Scientist: The target is a bacterial tRNA-specific adenosine deaminase: MRVLVQDSNTSKIKNVLCDAADEFFIRKALFLARQSENQEIPIGAVLTKDGTILGEGFNCPVKTIDPTAHAEMLAIREAARNLGNYRLLKTTLYVTLEPCLMCLGAIVHARIQRLVFGAFRPLRAWTKKEGCRILDELWTNHRLSWKGGILSDECSSALKEFFRKRR

The starting binder is: QSLRARALDEAFADPEMQRVLQKAQKELRKRLGKPSDEEAGEFYAELAEYIYRERHELGSGESPSELFRQFLRQYQ

Predicted complex (target, then binder):
């Protein structure tokens, strides 16, 4: 195993290695997205701490008749049970699609440290200028760092295939 | 599709590889205590690539568990 360069007082070194690790966990989330039933939009999520997956989820609001049963929500609920704490400190959530505003709120309430996503939403993205202002208003009690675009083409292809089949 | 992408897709679809990845997680924790996501993700990906190459480029018939033990010997 290559030994990762330890952060000796700078965060720059950690950032060099983050993209490779992010691809592993986004690819796991993408695999989960493919487990969604044919009526479900194929979205998957993985929540980690200290290199361990604490929670997984895929989108299932149609099957469960639950408008909140998004991949992110399932991963958060499972991780909280496994950790024994509703505050998910020092965790990372990986998801194949930019979270909606509901899930973004849940992520902030859960105190998740880092959000990584694949595809950007084509419409109504919070990551656009107006959405970033929402995060600025929420930062008074928690800072969320985020990154998007990891394996974006592959994550988008799953969504495009789903919508192509519907019409 | 890259070699890493193919190796990981195969690994995630294979129940024996899922068990091997669980063993790999335990081994990494034993060696590092609290590995970062960066350390863990790279370790799992390197293992998946190793097994994929052994199976598909080198023609190995050994099980994922046997190949994991070989990986660890080389990995130190």
């Amino acid at each position: 195993m290559r030994v990762l360069v330890q952060d000796s007082n700078t965060s720059k070194i950690k950032n060099v290695l983050c993209d490779a690790a992010d691809e592993f966990f986004i690819r796991k989330a993408l695999f989960l997205a493919r487990q969604s039933e044919n009526q479900e939009i194929p979205i998957g999520a993985v929540l980690t701490k200290d290199g361990t997956i604490l929670g997984e989820g895929f989108n299932c609001p149609v099957k469960t008749i639950d408008p909140t049963a998004h991949a992110e929500m399932l991963a958060i609920r499972e991780a909280a049970r496994n950790l024994g704490n509703y505050r998910l400190l020092k965790t990372t959530l990986y998801v194949t699609l930019e979270p909606c505003l509901m899930c973004l709120g849940a992520i902030v309430h859960a105190r998740i440290q880092r959000l990584v996503f694949g595809a950007f939403r084509p419409l109504r993205a919070w990551t656009k200028k107006e959405g970033c202002r929402i995060l600025d208003e929420l930062w008074t009690n928690h800072r969320l760092s985020w990154k998007g675009g990891i394996l974006s083409d592959e994550c988008s292809s799953a969504l495009k295939e789903f919508f192509r089949k519907r019409r | 599709q890259s070699l890493r992408a193919r190796a990981l897709d195969e690994a995630f679809a294979d129940p024996e590889m899922q068990r091997v990845l669980q063993k790999a997680q335990k081994e990494l924790r034993k060696r590092l205590g609290k590995p970062s996501d960066e350390e863990a993700g790279e370790f799992y990906a390197e293992l998946a690539e190793y097994i994929y190459r052994e199976r598909h480029e080198l023609g190995s018939g050994e099980s994922p568990s046997e190949l994991f033990r070989q990986f660890l010997r080389q990995y130190q």

Colleague: All structures and binding effects discussed here are computed predictions rather than measurements.

Scientist: Do A5Q and D9N leave the binder's affinity intact?

Colleague: No, predicted affinity drops sharply, and no reliable pose emerges. In the binder's first helix, Ala5 only grazes target Arg27, while Asp9 forms a salt bridge with target Arg34. Losing that charge or enlarging position 5 could each be responsible.

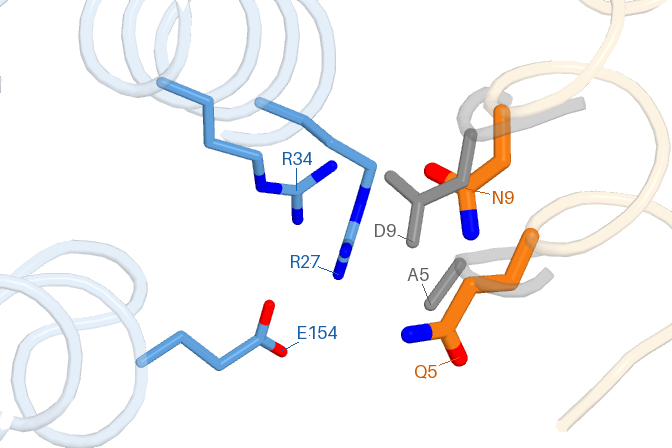
Changes A5Q and D9N near target Arg27, Arg34 and Glu154, with old side chains gray, new ones orange and target residues blue. Here and below, any dashes link polar atoms that lie close in one sampled model; the discussion ignores those that don't recur across predictions.

Scientist: Is the G41E, E46D variant expected to keep, gain or lose binding?

Colleague: It is likely to lose a great deal, and its placement is uncertain. In the binder's third helix, Glu46 has no steady contact, but Gly41 lies just against target Phe24 and Phe25. A charged side chain may not fit beside those rings.

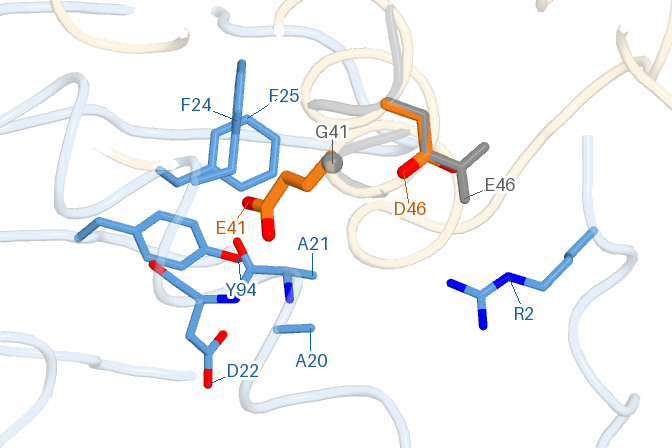
G41E and E46D, overlaid on the earlier pose, with target Ala21, Phe24 and Phe25.

Scientist: My claim is that A5G with A45S beats the best design so far. Do you agree?

Colleague: I agree: predicted binding is far better, so both carry forward. Binder position 5 brushes target Arg27 before and after, as position 45 does target Phe24. Those light contacts don't explain the gain.

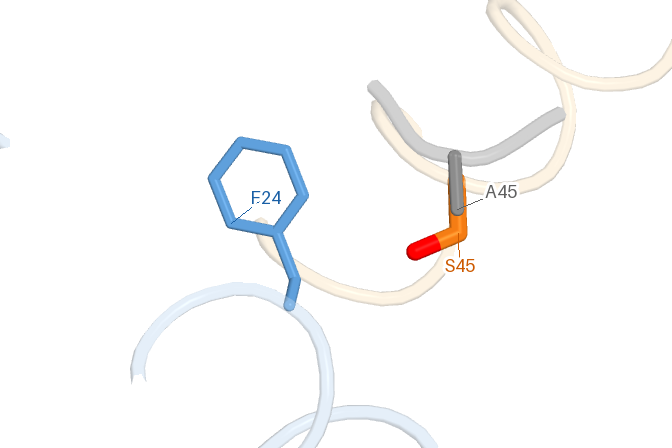
A45S beside target Phe24.

Scientist: Does affinity survive A13G and A40L?

Colleague: No, it is predicted to fall steeply. Binder position 13 still skims target Phe31, and Leu40 adds target Phe25 to alanine's contact with target Gly51. However, the binder loses Asp9's salt bridge to target Arg27, Lys34's packing on target Asp50, and Tyr44's hydrogen bond to the target's Gly51 backbone. A new bond from binder Gln18 to target Lys28 apparently cannot compensate. Leucine may shift the binder, or glycine may loosen its helix.

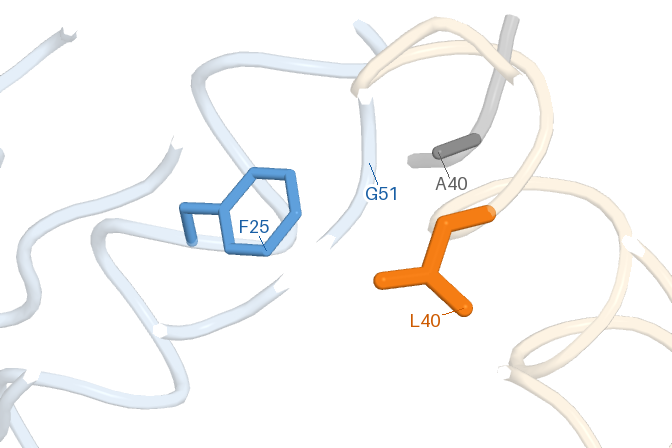
A40L with target Phe25 and Gly51.

Scientist: What is expected of S2T with D9Y?

Colleague: A large loss of binding, with no dependable pose. Binder Ser2 has no lasting contact, whereas Asp9 pairs with target Arg27 and Arg34. Tyrosine, like asparagine earlier, lacks the negative charge those arginines attract, making it the likelier cause.

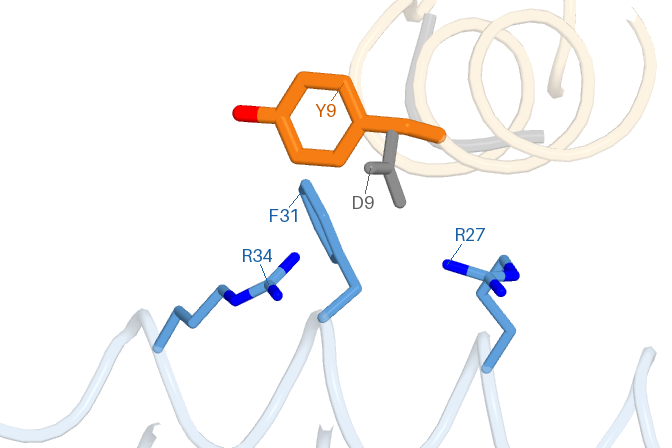
D9Y, overlaid on the earlier pose, near target Arg27, Phe31 and Arg34.

Scientist: Suppose I claim that S36L with D37V improves on the best design so far.

Colleague: I disagree; modelled binding is much worse. Binder Asp37, early in the third helix, hydrogen-bonds to target Thr48, Tyr94 and the Gly51 backbone. Valine's side chain cannot make such bonds and keeps only the packing on target Phe25. In the binder's loop, Leu36 also loses serine's faint touch on target Gly51.

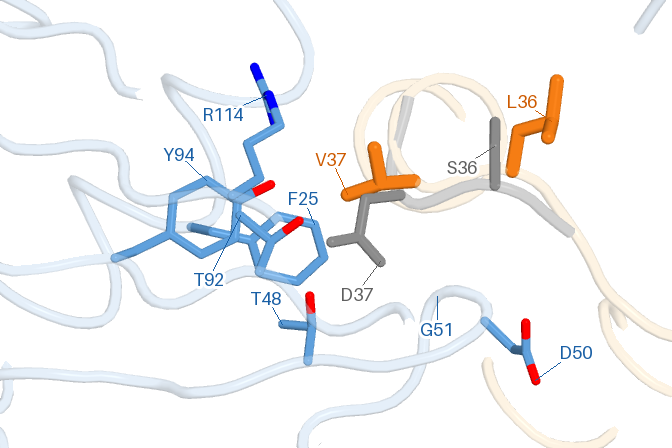
S36L and D37V with target Phe25, Thr48, Gly51 and Tyr94.

Scientist: Do Q25V and K34Q preserve affinity?

Colleague: No, computed affinity drops. Gln25, in the binder's second helix, rests on target Thr52, and the binder's loop residue Lys34 rests on target Asp50. Both shorter replacements barely reach their partners, and glutamine also gives up a positive charge beside that aspartate.

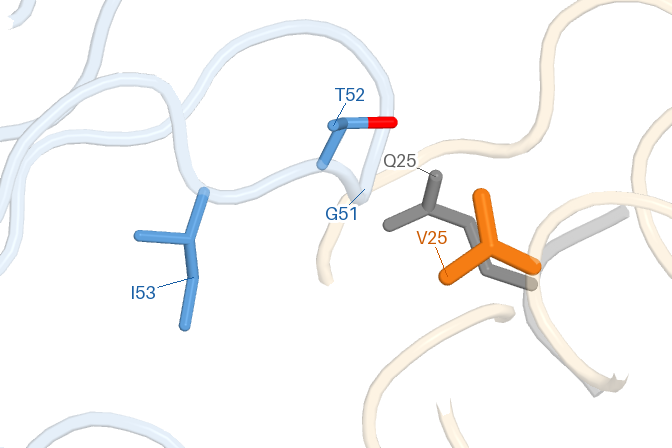
Q25V near target Gly51, Thr52 and Ile53.

Scientist: Should G5Q with F12E keep, gain or lose binding?

Colleague: The prediction is a heavy loss, without a trustworthy pose. Phe12, in the binder's first helix, nestles among target Phe24, Arg27, Lys28 and Phe31. Glutamate probably suits that surface of rings and long side-chain stems poorly. Still, binder Gln5 replaces a glycine close to target Arg27 and also appeared in the first round's loss.

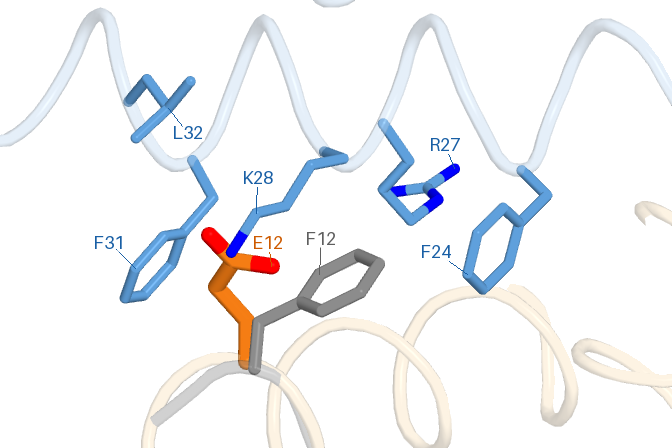
F12E, overlaid on the earlier pose, among target Phe24, Arg27, Lys28 and Phe31.

Scientist: I propose that F12L with E39A binds better than the best design so far. Agreed?

Colleague: No, it is predicted to bind far worse. Binder Leu12 keeps target Arg27, Lys28 and Phe31 but misses Phe24, suggesting that hydrophobicity without the ring's reach is insufficient. Binder position 39 makes no steady contact either way. Elsewhere, binder Asp37 leaves target Phe25, and binder Asp9 nears the similarly charged target Glu154.

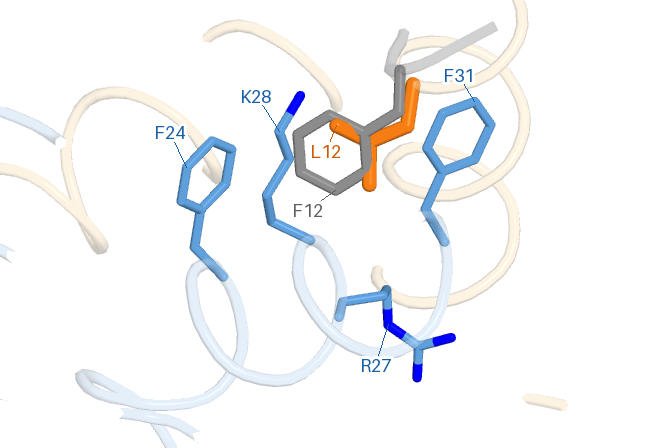
F12L with target Phe24, Arg27, Lys28 and Phe31.

Scientist: Is affinity intact after L8I and E42L?

Colleague: Predicted affinity actually increases, and both changes stay. Binder Ile8 covers target Phe24 and Arg27 as leucine did, while binder position 42 moves from target Leu17 to Ala21, a natural partner for leucine. Binder Leu21 gains packing on target Phe24, and binder Gln25 a hydrogen bond to target Thr52. These may outweigh binder Asp37 losing target Phe25 and Tyr94, and binder Asp9 approaching target Glu154.

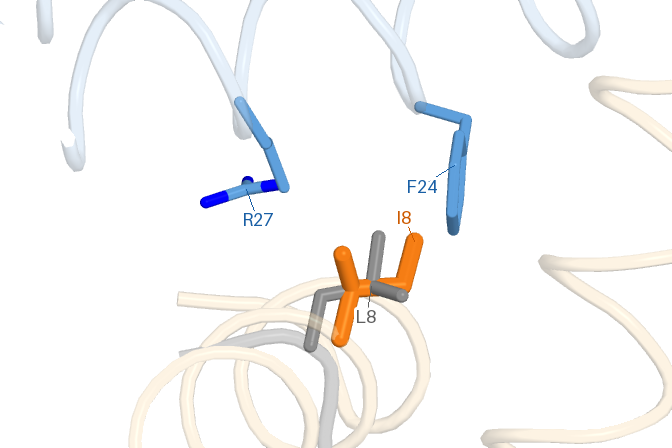
L8I against target Phe24 and Arg27.

Scientist: Which way is binding expected to go with D37M and L42W?

Colleague: Steeply down, in the prediction. Binder Asp37 now hydrogen-bonds to target Thr48, Thr92 and the backbone of Asp50 and Gly51. Methionine trades all that for packing on target Ala21, while binder Trp42 leaves Ala21 for target Met1 and Leu17. The new contacts of binder Leu21 and Gln25 vanish too, suggesting the bulkier pair displaces the binder.

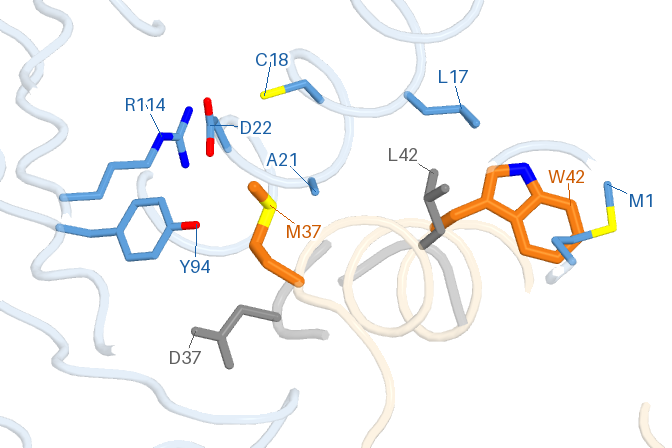
D37M and L42W with target Met1, Leu17 and Ala21.

Scientist: The next claim is that D37S with G41A outdoes the best design so far.

Colleague: I disagree; it is computed to bind much more weakly. Of aspartate's hydrogen bonds, binder Ser37 keeps only the one to the target's Gly51 backbone. Binder Ala41 presses on target Ala21 and Phe24 more firmly than glycine, yet binder Leu21 loses Phe24. Serine may be too short, and even a methyl at 41 may crowd the fit.

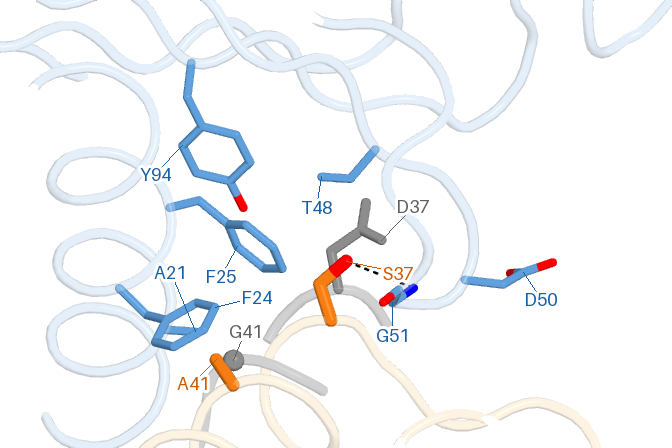
D37S and G41A with target Ala21, Phe24, Thr48 and Gly51.

Scientist: Do R29L and S45I leave affinity unharmed?

Colleague: No, modelled affinity declines. Leu29, in the binder's second helix, cannot make arginine's hydrogen bond to the target's Asp50 backbone. Binder Ile45 packs on target Ala20 and Phe24, which serine only brushes, but binder Leu21 loses Phe24 and binder Gln25 loses its bond to target Thr52. Added packing in one spot may cost contacts elsewhere.

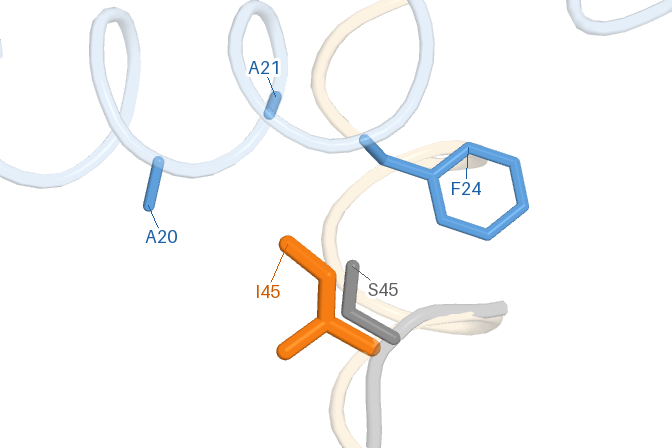
S45I near target Ala20, Ala21 and Phe24.

Scientist: Would F12A with P35H be expected to keep, gain or lose binding?

Colleague: It is likely to lose badly, and no convincing pose appears. Alanine removes the binder ring that spans target Phe24 to Phe31. Histidine replaces a rigid binder loop proline lying on target Asp50, which could also matter.

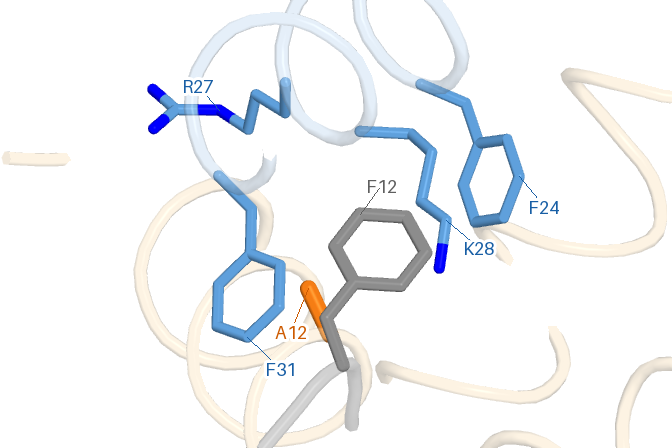
F12A with target Phe24, Arg27, Lys28 and Phe31.

Scientist: I claim A13Q with E16D is better than the best design so far. Do you agree?

Colleague: Yes, it is predicted to bind better, so both are kept. Binder Gln13 skims target Phe31 as alanine did, and binder position 16 still has no steady contact. Binder Ile8 gains packing on target Glu23, and binder Asp37 on target Thr92, so the benefit may be indirect.

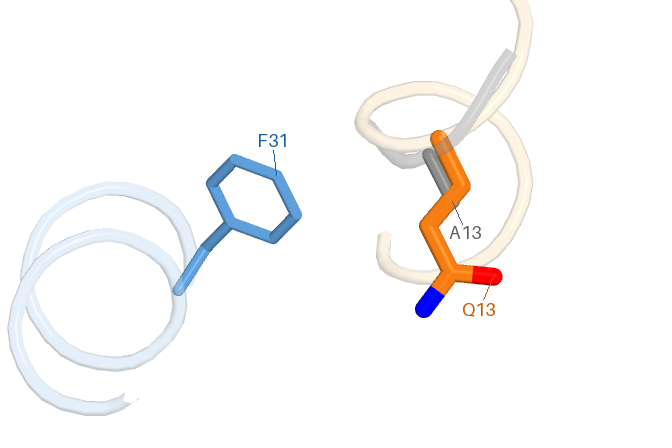
A13Q beside target Phe31.

Scientist: Does affinity hold with R4M and G5S?

Colleague: No, the predicted drop is large. Binder Arg4 lies against the oppositely charged target Glu23, a contact methionine loses. Binder Ser5 gains a hydrogen bond to target Arg27, which glycine only grazes, but that apparently isn't enough.

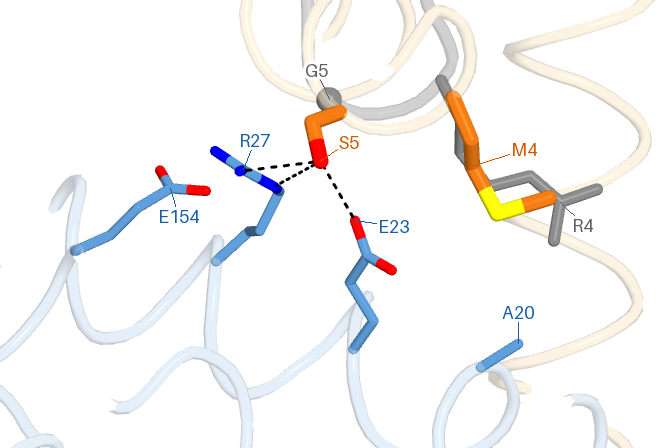
R4M and G5S near target Glu23 and Arg27.

Scientist: What is the expectation for F12L with E39L?

Colleague: Much weaker predicted binding, and no reliable placement. Binder Glu39 has no steady target contact, so suspicion again falls on removing binder Phe12's ring from target Phe24 and its neighbors.

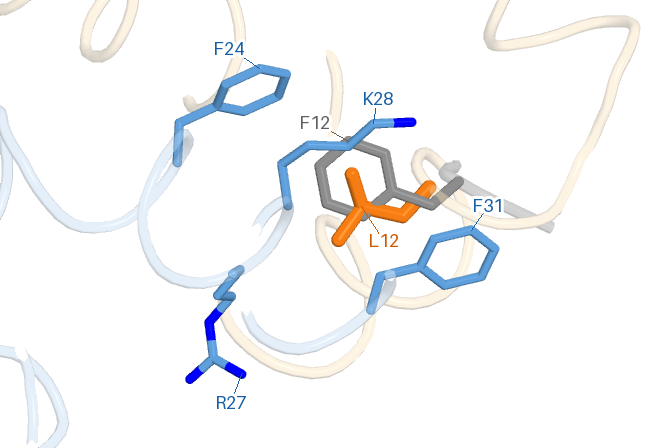
F12L, overlaid on the earlier pose, among target Phe24, Arg27, Lys28 and Phe31.

Scientist: Which design is best overall?

Colleague: It carries A5G, L8I, A13Q, E16D, E42L and A45S, and is predicted to bind far better than the start, with a confidently modelled interface: QSLRGRAIDEAFQDPDMQRVLQKAQKELRKRLGKPSDEEAGLFYSELAEYIYRERHELGSGESPSELFRQFLRQYQ

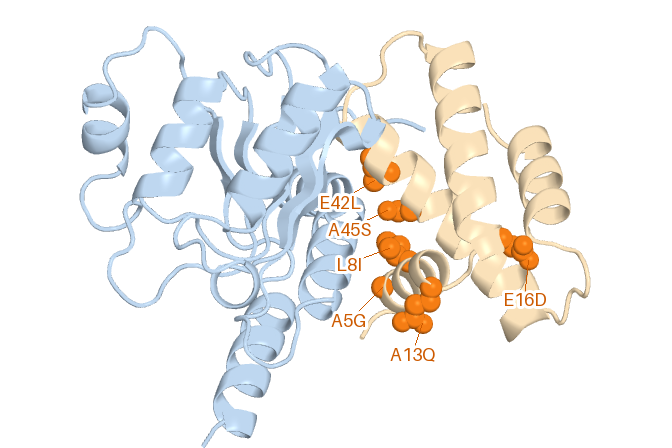
The final complex, with the target pale blue, the binder pale orange and side chains that differ from the start as orange spheres.

Scientist: What does this target want from a binder?

Colleague: Every round pairs its changes, so individual roles are inferences. Against the target's helix, the predictions favor an aromatic binder Phe12 across target Phe24, Arg27, Lys28 and Phe31, supported by hydrophobic binder Ile8 and Leu21. They also favor opposite charges, with binder Asp9 at target Arg27 and binder Arg4 at target Glu23.

At the target's strands and loop, they favor binder Asp37 bonding to target Thr48, Thr92 and the Asp50 and Gly51 backbone. Binder Tyr44 bonds to that Gly51 too, while binder Gln25 and Lys34 supply the length to reach target Thr52 and Asp50. Binder Leu42 suits target Ala20 and Ala21.

They favor small residues at binder positions 5, 40, 41 and 45. Avoid adding bulk there, removing the charge at 9, or replacing Phe12 or Asp37, since a new contact often comes with weaker predicted binding when established ones are lost.